Target, UPF0125 protein SSPSH_002329 from Salinisphaera: MSESIDIEVVLALPDECLRRHIRLNTPASAAVALQASGLDRAYRERVGEDTPPLGVYGRKIKPDYLLKSGDRLEIYRPLTADPRQRRRARADARRRGETADSDGSSSG

Starting binder, a nanobody: QLQLVESGGGLVQAGGSMRLSCAASGTSSIFAMGWHRQAPGKQRELVAKIVQDVIDYDDSVKGRFTISRDNTKNTVYLQMNSLKVEDTAVYYCAAYKLSSYLKPYWGQGTQVTVSS

Predicted complex (target, then binder):
């Protein structure tokens, strides 16, 4: 008799949090749990991407990571979907570029 | 590399039954298989998926379609009963490998046409 484990899969979005509880036979990878939960479809619909970053205990994991009973599989948003983060990164790059330009090495 | 071969499509009268088969070859690392369909002018949509012992059906087919799997052959079946004209579509087999976990491999598709 194969062992069953209970897994919670969570997709946390800015305005909602989707949770699914599923029971899987061991060994059960993160990829298996994601697909069994149906939250892969929810992710694609809300985010427009096919391959979500995954985590357990706040750390990124690979799809072949083996889950244990009671684990919570976390579906992360891609960083590029946050306009504030993109704006901050662009501002930092611009400041560095302006410093380099002011040093103009070939200016006679 | 991974190849999916669908069979069993064709023409059937409304109220009839049809069984689709999909055999996967070229790998043994498939963890999930299922069926999607695409009606004219519509997006490809899930019909049924099986992951281990967990089965997911679209609401429009619950009670009429049954998905099953032969674990020894990497083969998935779709038994379609009480067919309706709105079930008319190209049916695509999908398979999922750990290396591409969310991106399915697709078959070529098989036409199912339900006439009234």
């Amino acid at each position: 008799m194969s062992e069953s484990i209970d897994i919670e899969v969570v997709l946390a979005l800015p305005d909602e949090c989707l949770r699914r509880h599923i029971r899987l036979n061991t060994p059960a990878s993160a990829a298996v749990a994601l697909q069994a939960s149906g939250l892969d479809r929810a992710y694609r619909e809300r985010v427009g991407e096919d391959t979500p970053p995954l985590g357990v205990y706040g750390r990124k994991i690979k799809p072949d990571y083996l889950l244990k009973s009671g684990d919570r599989l976390e579906i992360y948003r891609p960083l590029t979907a946050d306009p504030r983060q993109r704006r901050r990164a662009r501002a930092d790059a611009r400041r560095r570029g302006e410093t380099a330009d002011s040093d103009g090495s070939s200016s006679g | 590399q991974l190849q999916l071969v669908e069979s069993g499509g064709g023409l059937v009268q409304a109220g009839g039954s049809m069984r689709l088969s999909c055999a996967a070859s070229g790998t043994s690392s498939i963890f999930a298989m299922g069926w999607h369909r695409q009606a004219p002018g519509k997006q490809r949509e899930l019909v049924a998926k099986i992951v281990q012992d967990v089965i997911d059906y679209d609401d429009s087919v619950k009670g009429r379609f049954t998905i099953s799997r032969d674990n020894t052959k990497n083969t998935v079946y779709l038994q379609m009963n009480s067919l309706k004209v709105e079930d008319t579509a190209v049916y695509y087999c999908a398979a999922y490998k750990l290396s591409s976990y969310l991106k399915p491999y697709w078959g070529q598709g098989t036409q199912v046409t339900v006439s009234s």

The site centres on a helical stretch of the target from Ala31 to Arg44, flanked by a strand (Ile22 to Asn25) and loops bearing Pro52 and Pro63. Numbering is sequential along each chain and follows no antibody scheme. All structures and binding effects here are computed, not measured.

## Candidate 1

Asp56→Glu lengthens a binder CDR2 residue that forms a salt bridge with target Arg41. Compared with the parent sequence, the best design so far, it produces tighter predicted binding and is kept. Glu56 retains the bridge, perhaps at a more comfortable reach, although it nears the like charge of target Asp40 and binder Asp53 loses its hydrogen bond to target Asn25.

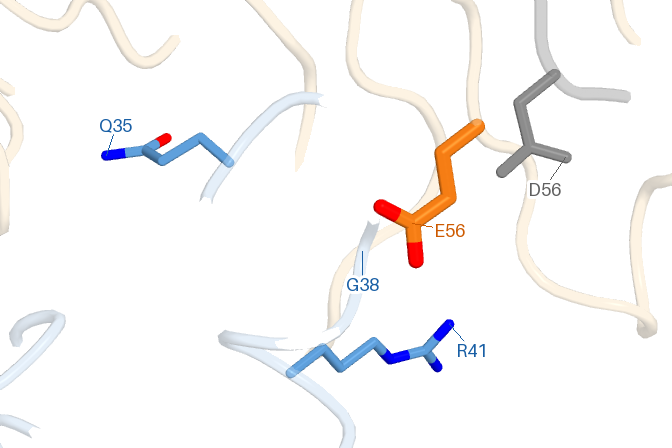
Asp56→Glu, with the old side chain gray, the new one orange, and target Gln35, Gly38 and Arg41 blue. Each close-up shows one of several predicted models, with close polar atoms joined by dashes; some don't hold up in repeat predictions, and the text doesn't count them.

## Candidate 2

Lys49→Ser accompanies Glu56→Asp. Binder Lys49 hydrogen-bonds to target Gln35 and pairs with Asp40, while Glu56 pairs with target Arg41. The model estimates that binding falls sharply. Asp56 still bridges, but Ser49 makes no steady contact, and binder Asp58 loses its bridge to Arg41. Removing the long, positive side chain probably compounds the cost of undoing Glu56.

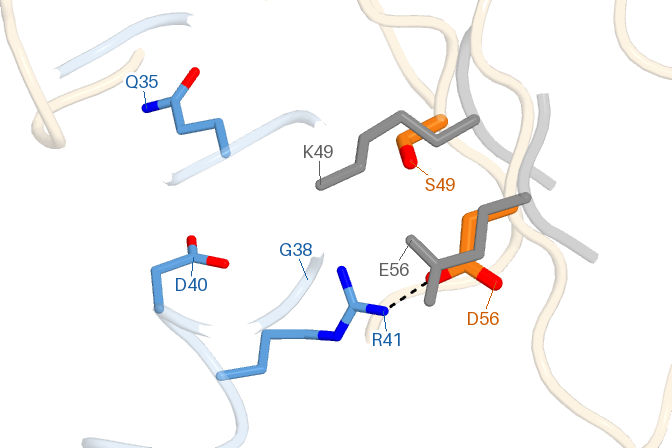
Lys49→Ser and Glu56→Asp beside target Gln35, Asp40 and Arg41.

## Candidate 3

Val51→Ala trims a side chain resting on target Gln35 and Ala36; Leu98→Ile alters one grazing target Ser29 and Val32. The pair is predicted to be strongly affinity-reducing. Ile98 gains target Ala31, Pro63 and Asp64, but Ala51 only brushes Val32. A lost fit against the helix may outweigh the gain.

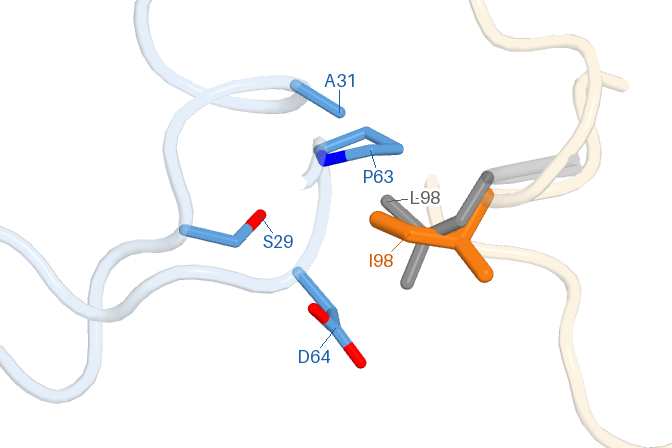
Leu98→Ile near target Ala31, Pro63 and Asp64, with the old binder laid onto the new pose.

## Candidate 4

Asp53→Asn changes a residue just reaching target Asn25, and Tyr96→Thr one lying against target Gln35. Relative to the parent sequence, predicted binding is looser. In a shifted pose, Asn53 hydrogen-bonds to the target backbone at Arg23 and Asn25, but Thr96 scarcely meets Gln35 and binder Lys49 loses a bond to it. Neither change can be blamed alone.

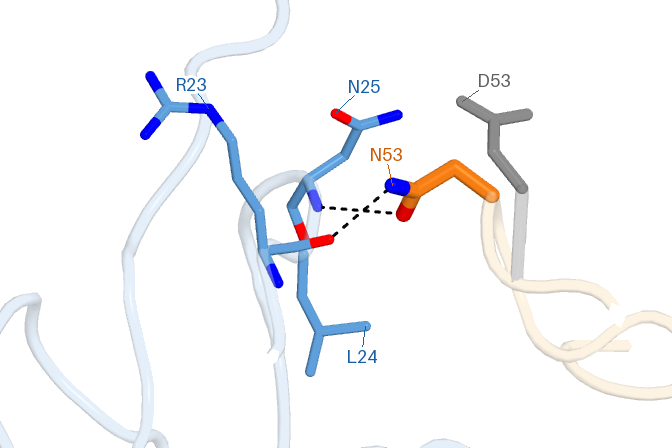
Asp53→Asn beside target Arg23, Leu24 and Asn25.

## Candidate 5

Tyr96→Ser removes the ring against target Gln35, while Leu102→Tyr replaces a CDR3 contact with target Leu34, Thr51 and Pro52. The model estimates essentially unchanged binding. The pose shifts, and Tyr102 finds no lasting partner. Ser96 hydrogen-bonds to Gln35, possibly offsetting the bond that binder Lys49 loses there.

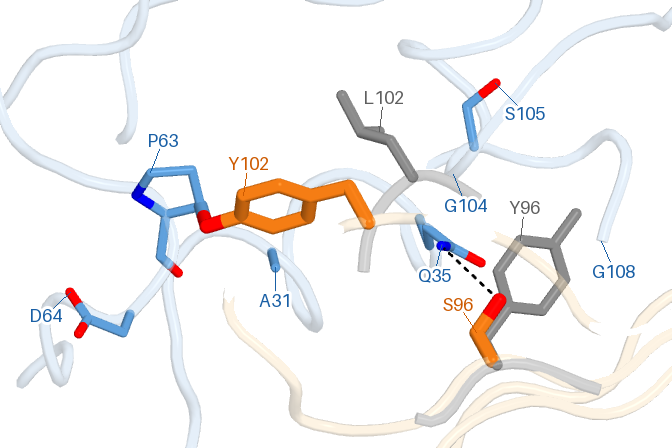
Tyr96→Ser and Leu102→Tyr with target Ala31, Gln35, Pro63 and Asp64, the old binder overlaid on the new pose.

## Candidate 6

Leu102→Tyr now comes alone, replacing the leucine against target Leu34, Thr51 and Pro52. The prediction is affinity-neutral, and the parent sequence stays. Tyr102 lies against target Asp50 and Thr51, apparently an even trade of surfaces.

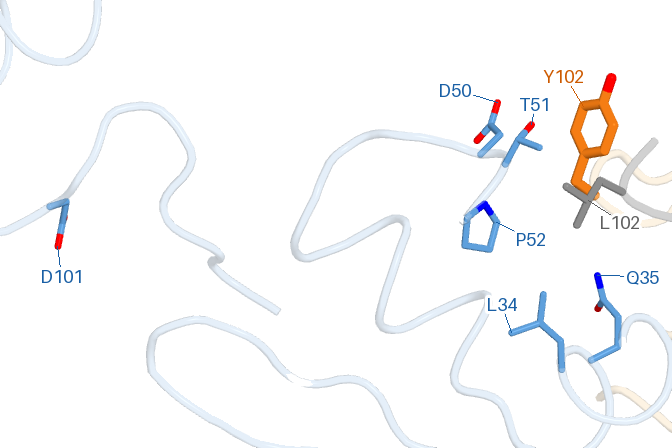
Leu102→Tyr among target Leu34, Asp50, Thr51 and Pro52.

## Candidate 7

Val51→Tyr and Leu98→Phe put rings where valine meets target Gln35 and Ala36 and leucine skims target Ser29 and Val32. Against the parent sequence, they produce far looser computed binding. Both rings find contacts, Tyr51 on the helix and Phe98 as far as target Pro63 and Asp64. However, the pose shifts and binder Lys49 loses its bridge to target Asp40, suggesting that the added bulk displaces useful interactions.

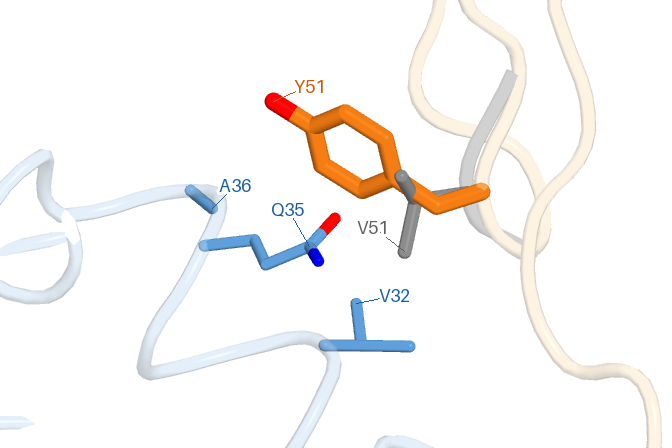
Val51→Tyr by target Val32, Gln35 and Ala36, with the old binder laid onto the new pose.

## Candidate 8

Val54→Ile enlarges a residue touching target Ala36, and Leu102→Tyr again replaces the contact with target Leu34, Thr51 and Pro52. The model estimates stronger binding, and both changes are carried forward. Ile54 keeps Ala36 and reaches target Ile22, while Tyr102 meets target Asp50 and Thr51. Since Tyr102 alone is neutral, the gain probably comes from isoleucine's extra hydrophobic reach.

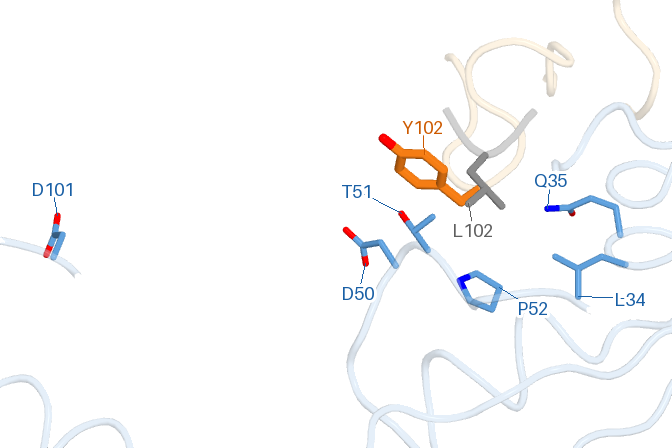
Leu102→Tyr with target Leu34, Asp50, Thr51 and Pro52.

## Candidate 9

Val51→Ile alters the contact with target Gln35 and Ala36. Gln52→Pro replaces a residue that lies along target Leu24 and Asn25 and hydrogen-bonds to the latter's backbone. Together they are predicted to reduce affinity greatly. No reliable pose emerges, so contacts cannot explain this, though proline lacks glutamine's bonding groups and may distort CDR2.

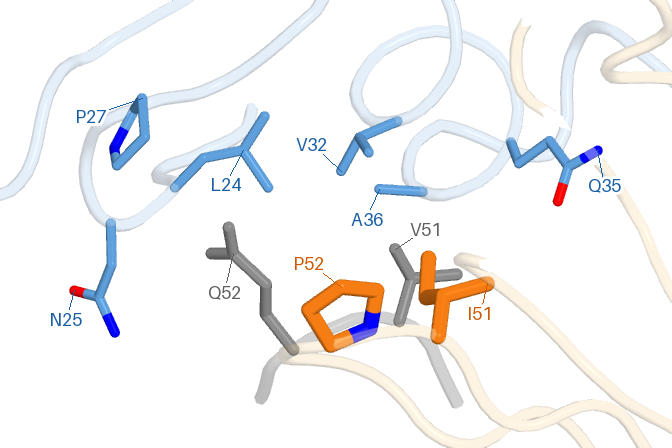
Val51→Ile and Gln52→Pro with target Leu24, Asn25, Gln35 and Ala36.

## Candidate 10

Gln52→Leu removes the amide beside target Asn25, and Tyr101→Thr removes a ring seated on target Ala31, Leu34 and Pro63. Modelled binding is much looser than for the parent sequence. The binder cannot be placed with confidence, perhaps because two anchors go at once.

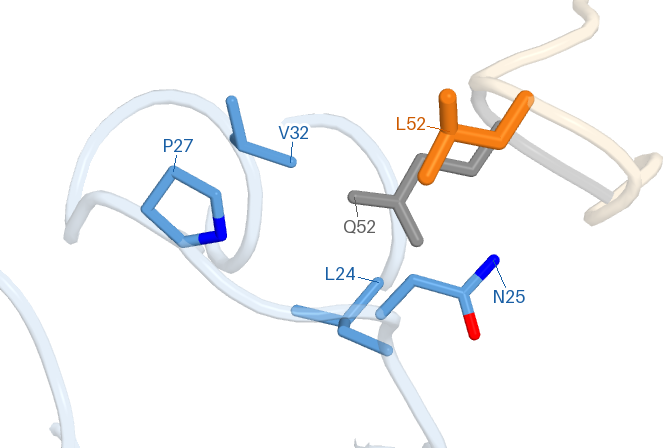
Gln52→Leu near target Leu24, Asn25 and Pro27, with the variant laid onto the earlier pose.

## Candidate 11

Phe31→Met changes a CDR1 ring covering target Ala31, Val32 and Gln35, and Val51→Tyr changes its neighbour on target Gln35 and Ala36. The model estimates a steep loss of binding. The binder docks differently, with Met31 on target Pro52 and Pro63 and Tyr51 bonding to the target backbone at Pro52 and Leu54. The original fit on the helix seemingly cannot accommodate this pair.

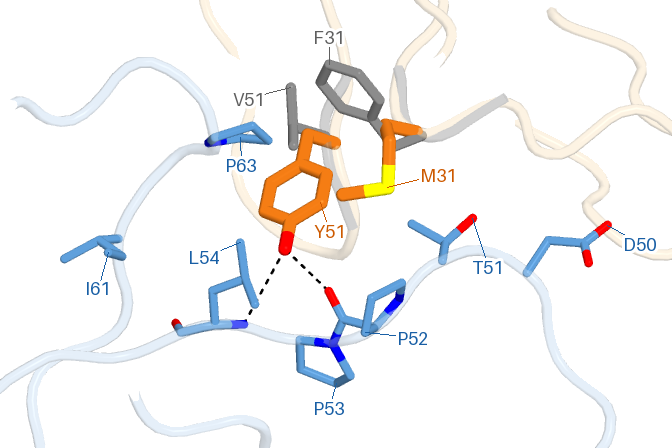
Phe31→Met and Val51→Tyr near target Thr51, Pro52, Leu54 and Pro63, the old binder overlaid on the new pose.

## Candidate 12

Glu56→Asp shortens the partner of target Arg41, and Tyr101→His replaces the ring on target Ala31, Leu34 and Pro63. The combination is computed to be affinity-reducing. Asp56 keeps its bridge, but His101 holds no steady contact and binder Tyr102 takes over its patch. Histidine may be too small and polar for that surface, although Asp56 could also account for the loss.

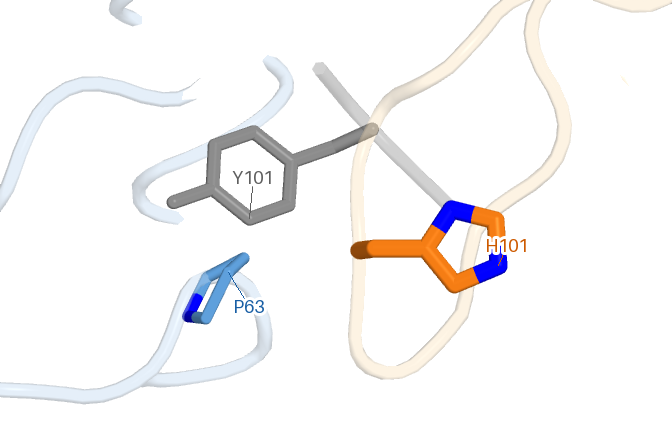
Tyr101→His near target Pro63, with the old binder laid onto the new pose.

## Candidate 13

Glu56→Asp alone alters the residue paired with target Arg41 and close to Asp40. Compared with the parent sequence, it produces looser predicted binding. The bridge survives and the like-charge contact disappears, so the contacts do not explain the loss, but the preference for glutamate matches candidate 1.

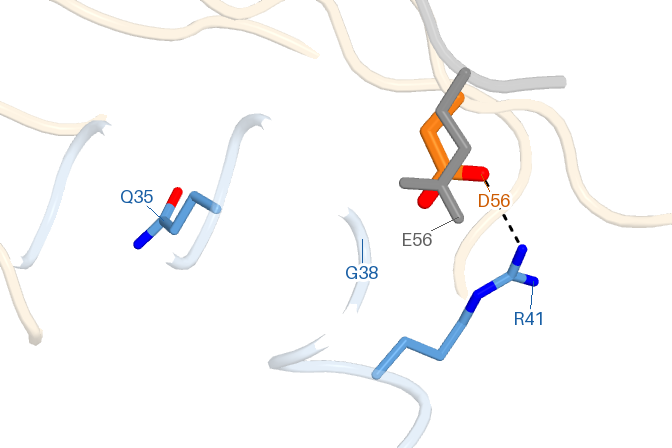
Glu56→Asp beside target Gln35, Gly38 and Arg41.

## Candidate 14

Asp53→Asn and Tyr96→Thr return in the newer parent sequence, where aspartate grazes target Asn25 and tyrosine rests on target Gln35. The model again estimates diminished binding. Both new residues make only glancing contact, and binder Lys49 loses a hydrogen bond to Gln35. Unlike serine in candidate 5, threonine supplies no replacement bond, which may matter.

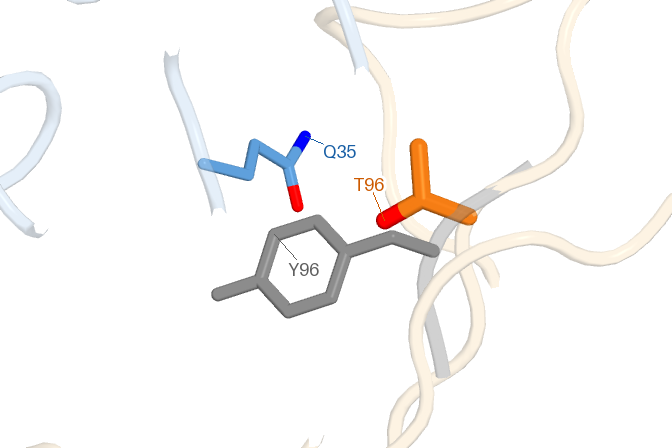
Tyr96→Thr beside target Gln35.

## Candidate 15

Phe31→Ile replaces the ring on target Ala31, Val32 and Gln35, while Ile55→Thr changes a residue with no steady target contact. The pair is predicted to be affinity-enhancing and is kept. Ile31 retains Ala31 and Val32, and Thr55 stays uninvolved. Binder Ala32, Leu98 and Tyr101 gain target Gln35, Pro63 and Thr51 respectively, although Ile54 leaves target Ala36 and Glu56 loses its bridge. A smaller residue 31 may let the loops settle closer, but Thr55 could contribute indirectly.

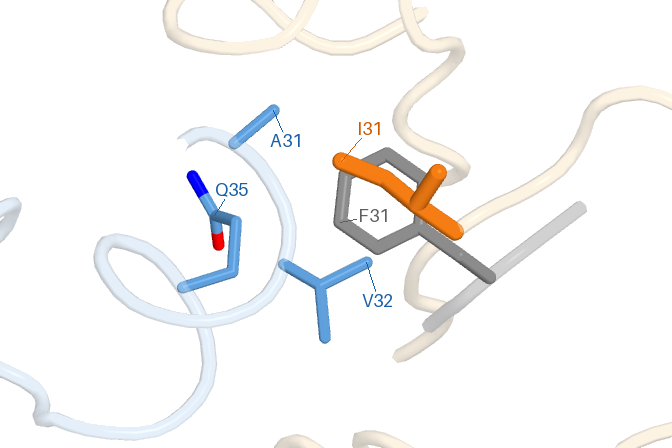
Phe31→Ile against target Ala31, Val32 and Gln35.

## Candidate 16

Asp53→Pro and Tyr96→Asp replace a faint contact with target Asn25 and the ring on target Gln35. Relative to the parent sequence, expected binding is far looser. There is no dependable pose to interpret. Proline may strain CDR2, or the new carboxylate may be costly to bury.

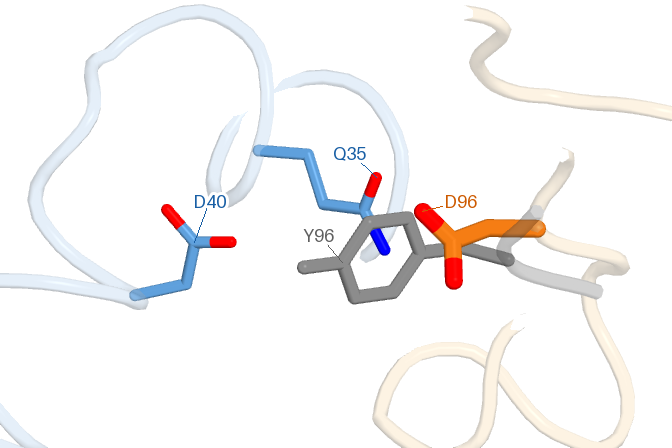
Tyr96→Asp with target Gln35 and Asp40.

## What the target asks of a binder

Candidate 15 is the best overall, with a confidently modelled interface and far better predicted binding than the start. It carries Phe31→Ile, Val54→Ile, Ile55→Thr, Asp56→Glu and Leu102→Tyr.

Final sequence: QLQLVESGGGLVQAGGSMRLSCAASGTSSIIAMGWHRQAPGKQRELVAKIVQDITEYDDSVKGRFTISRDNTKNTVYLQMNSLKVEDTAVYYCAAYKLSSYYKPYWGQGTQVTVSS

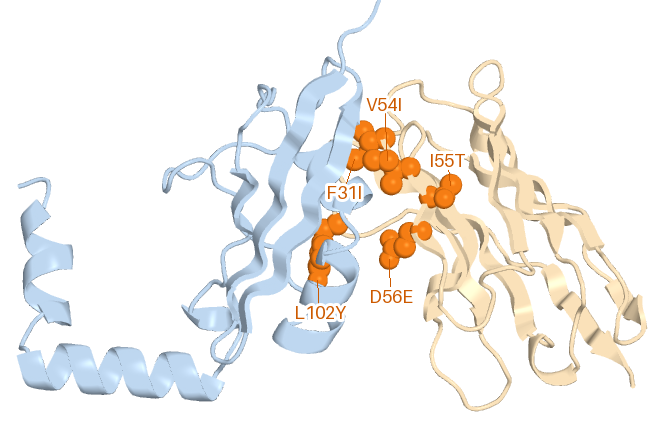
The final complex, target pale blue and binder pale orange, with side chains that differ from the start as orange spheres.

The predictions favor compact hydrophobic side chains along the target's helix and strand: binder Ile31 on target Ala31 and Val32, Val51 on target Gln35 and Ala36, and Ile54, which reaches target Ile22 when introduced. They favor retaining binder Lys49 for target Gln35 and Asp40, and Gln52 for the strand backbone. Glutamate is preferred to aspartate at binder position 56, although binder Asp58 holds the final bridge to target Arg41. In CDR3, Tyr101 covers the target's nonpolar patch of Ala31, Leu34 and Pro63. Binder position 102 accepts leucine or tyrosine, and 96 seems to need a side chain that engages target Gln35.

The predictions disfavor designs that resize binder Val51, shorten Lys49, put proline at 52 or 53, place threonine or aspartate at 96, or shrink Tyr101. Each of these cautions rests on paired changes, so the individual costs remain uncertain.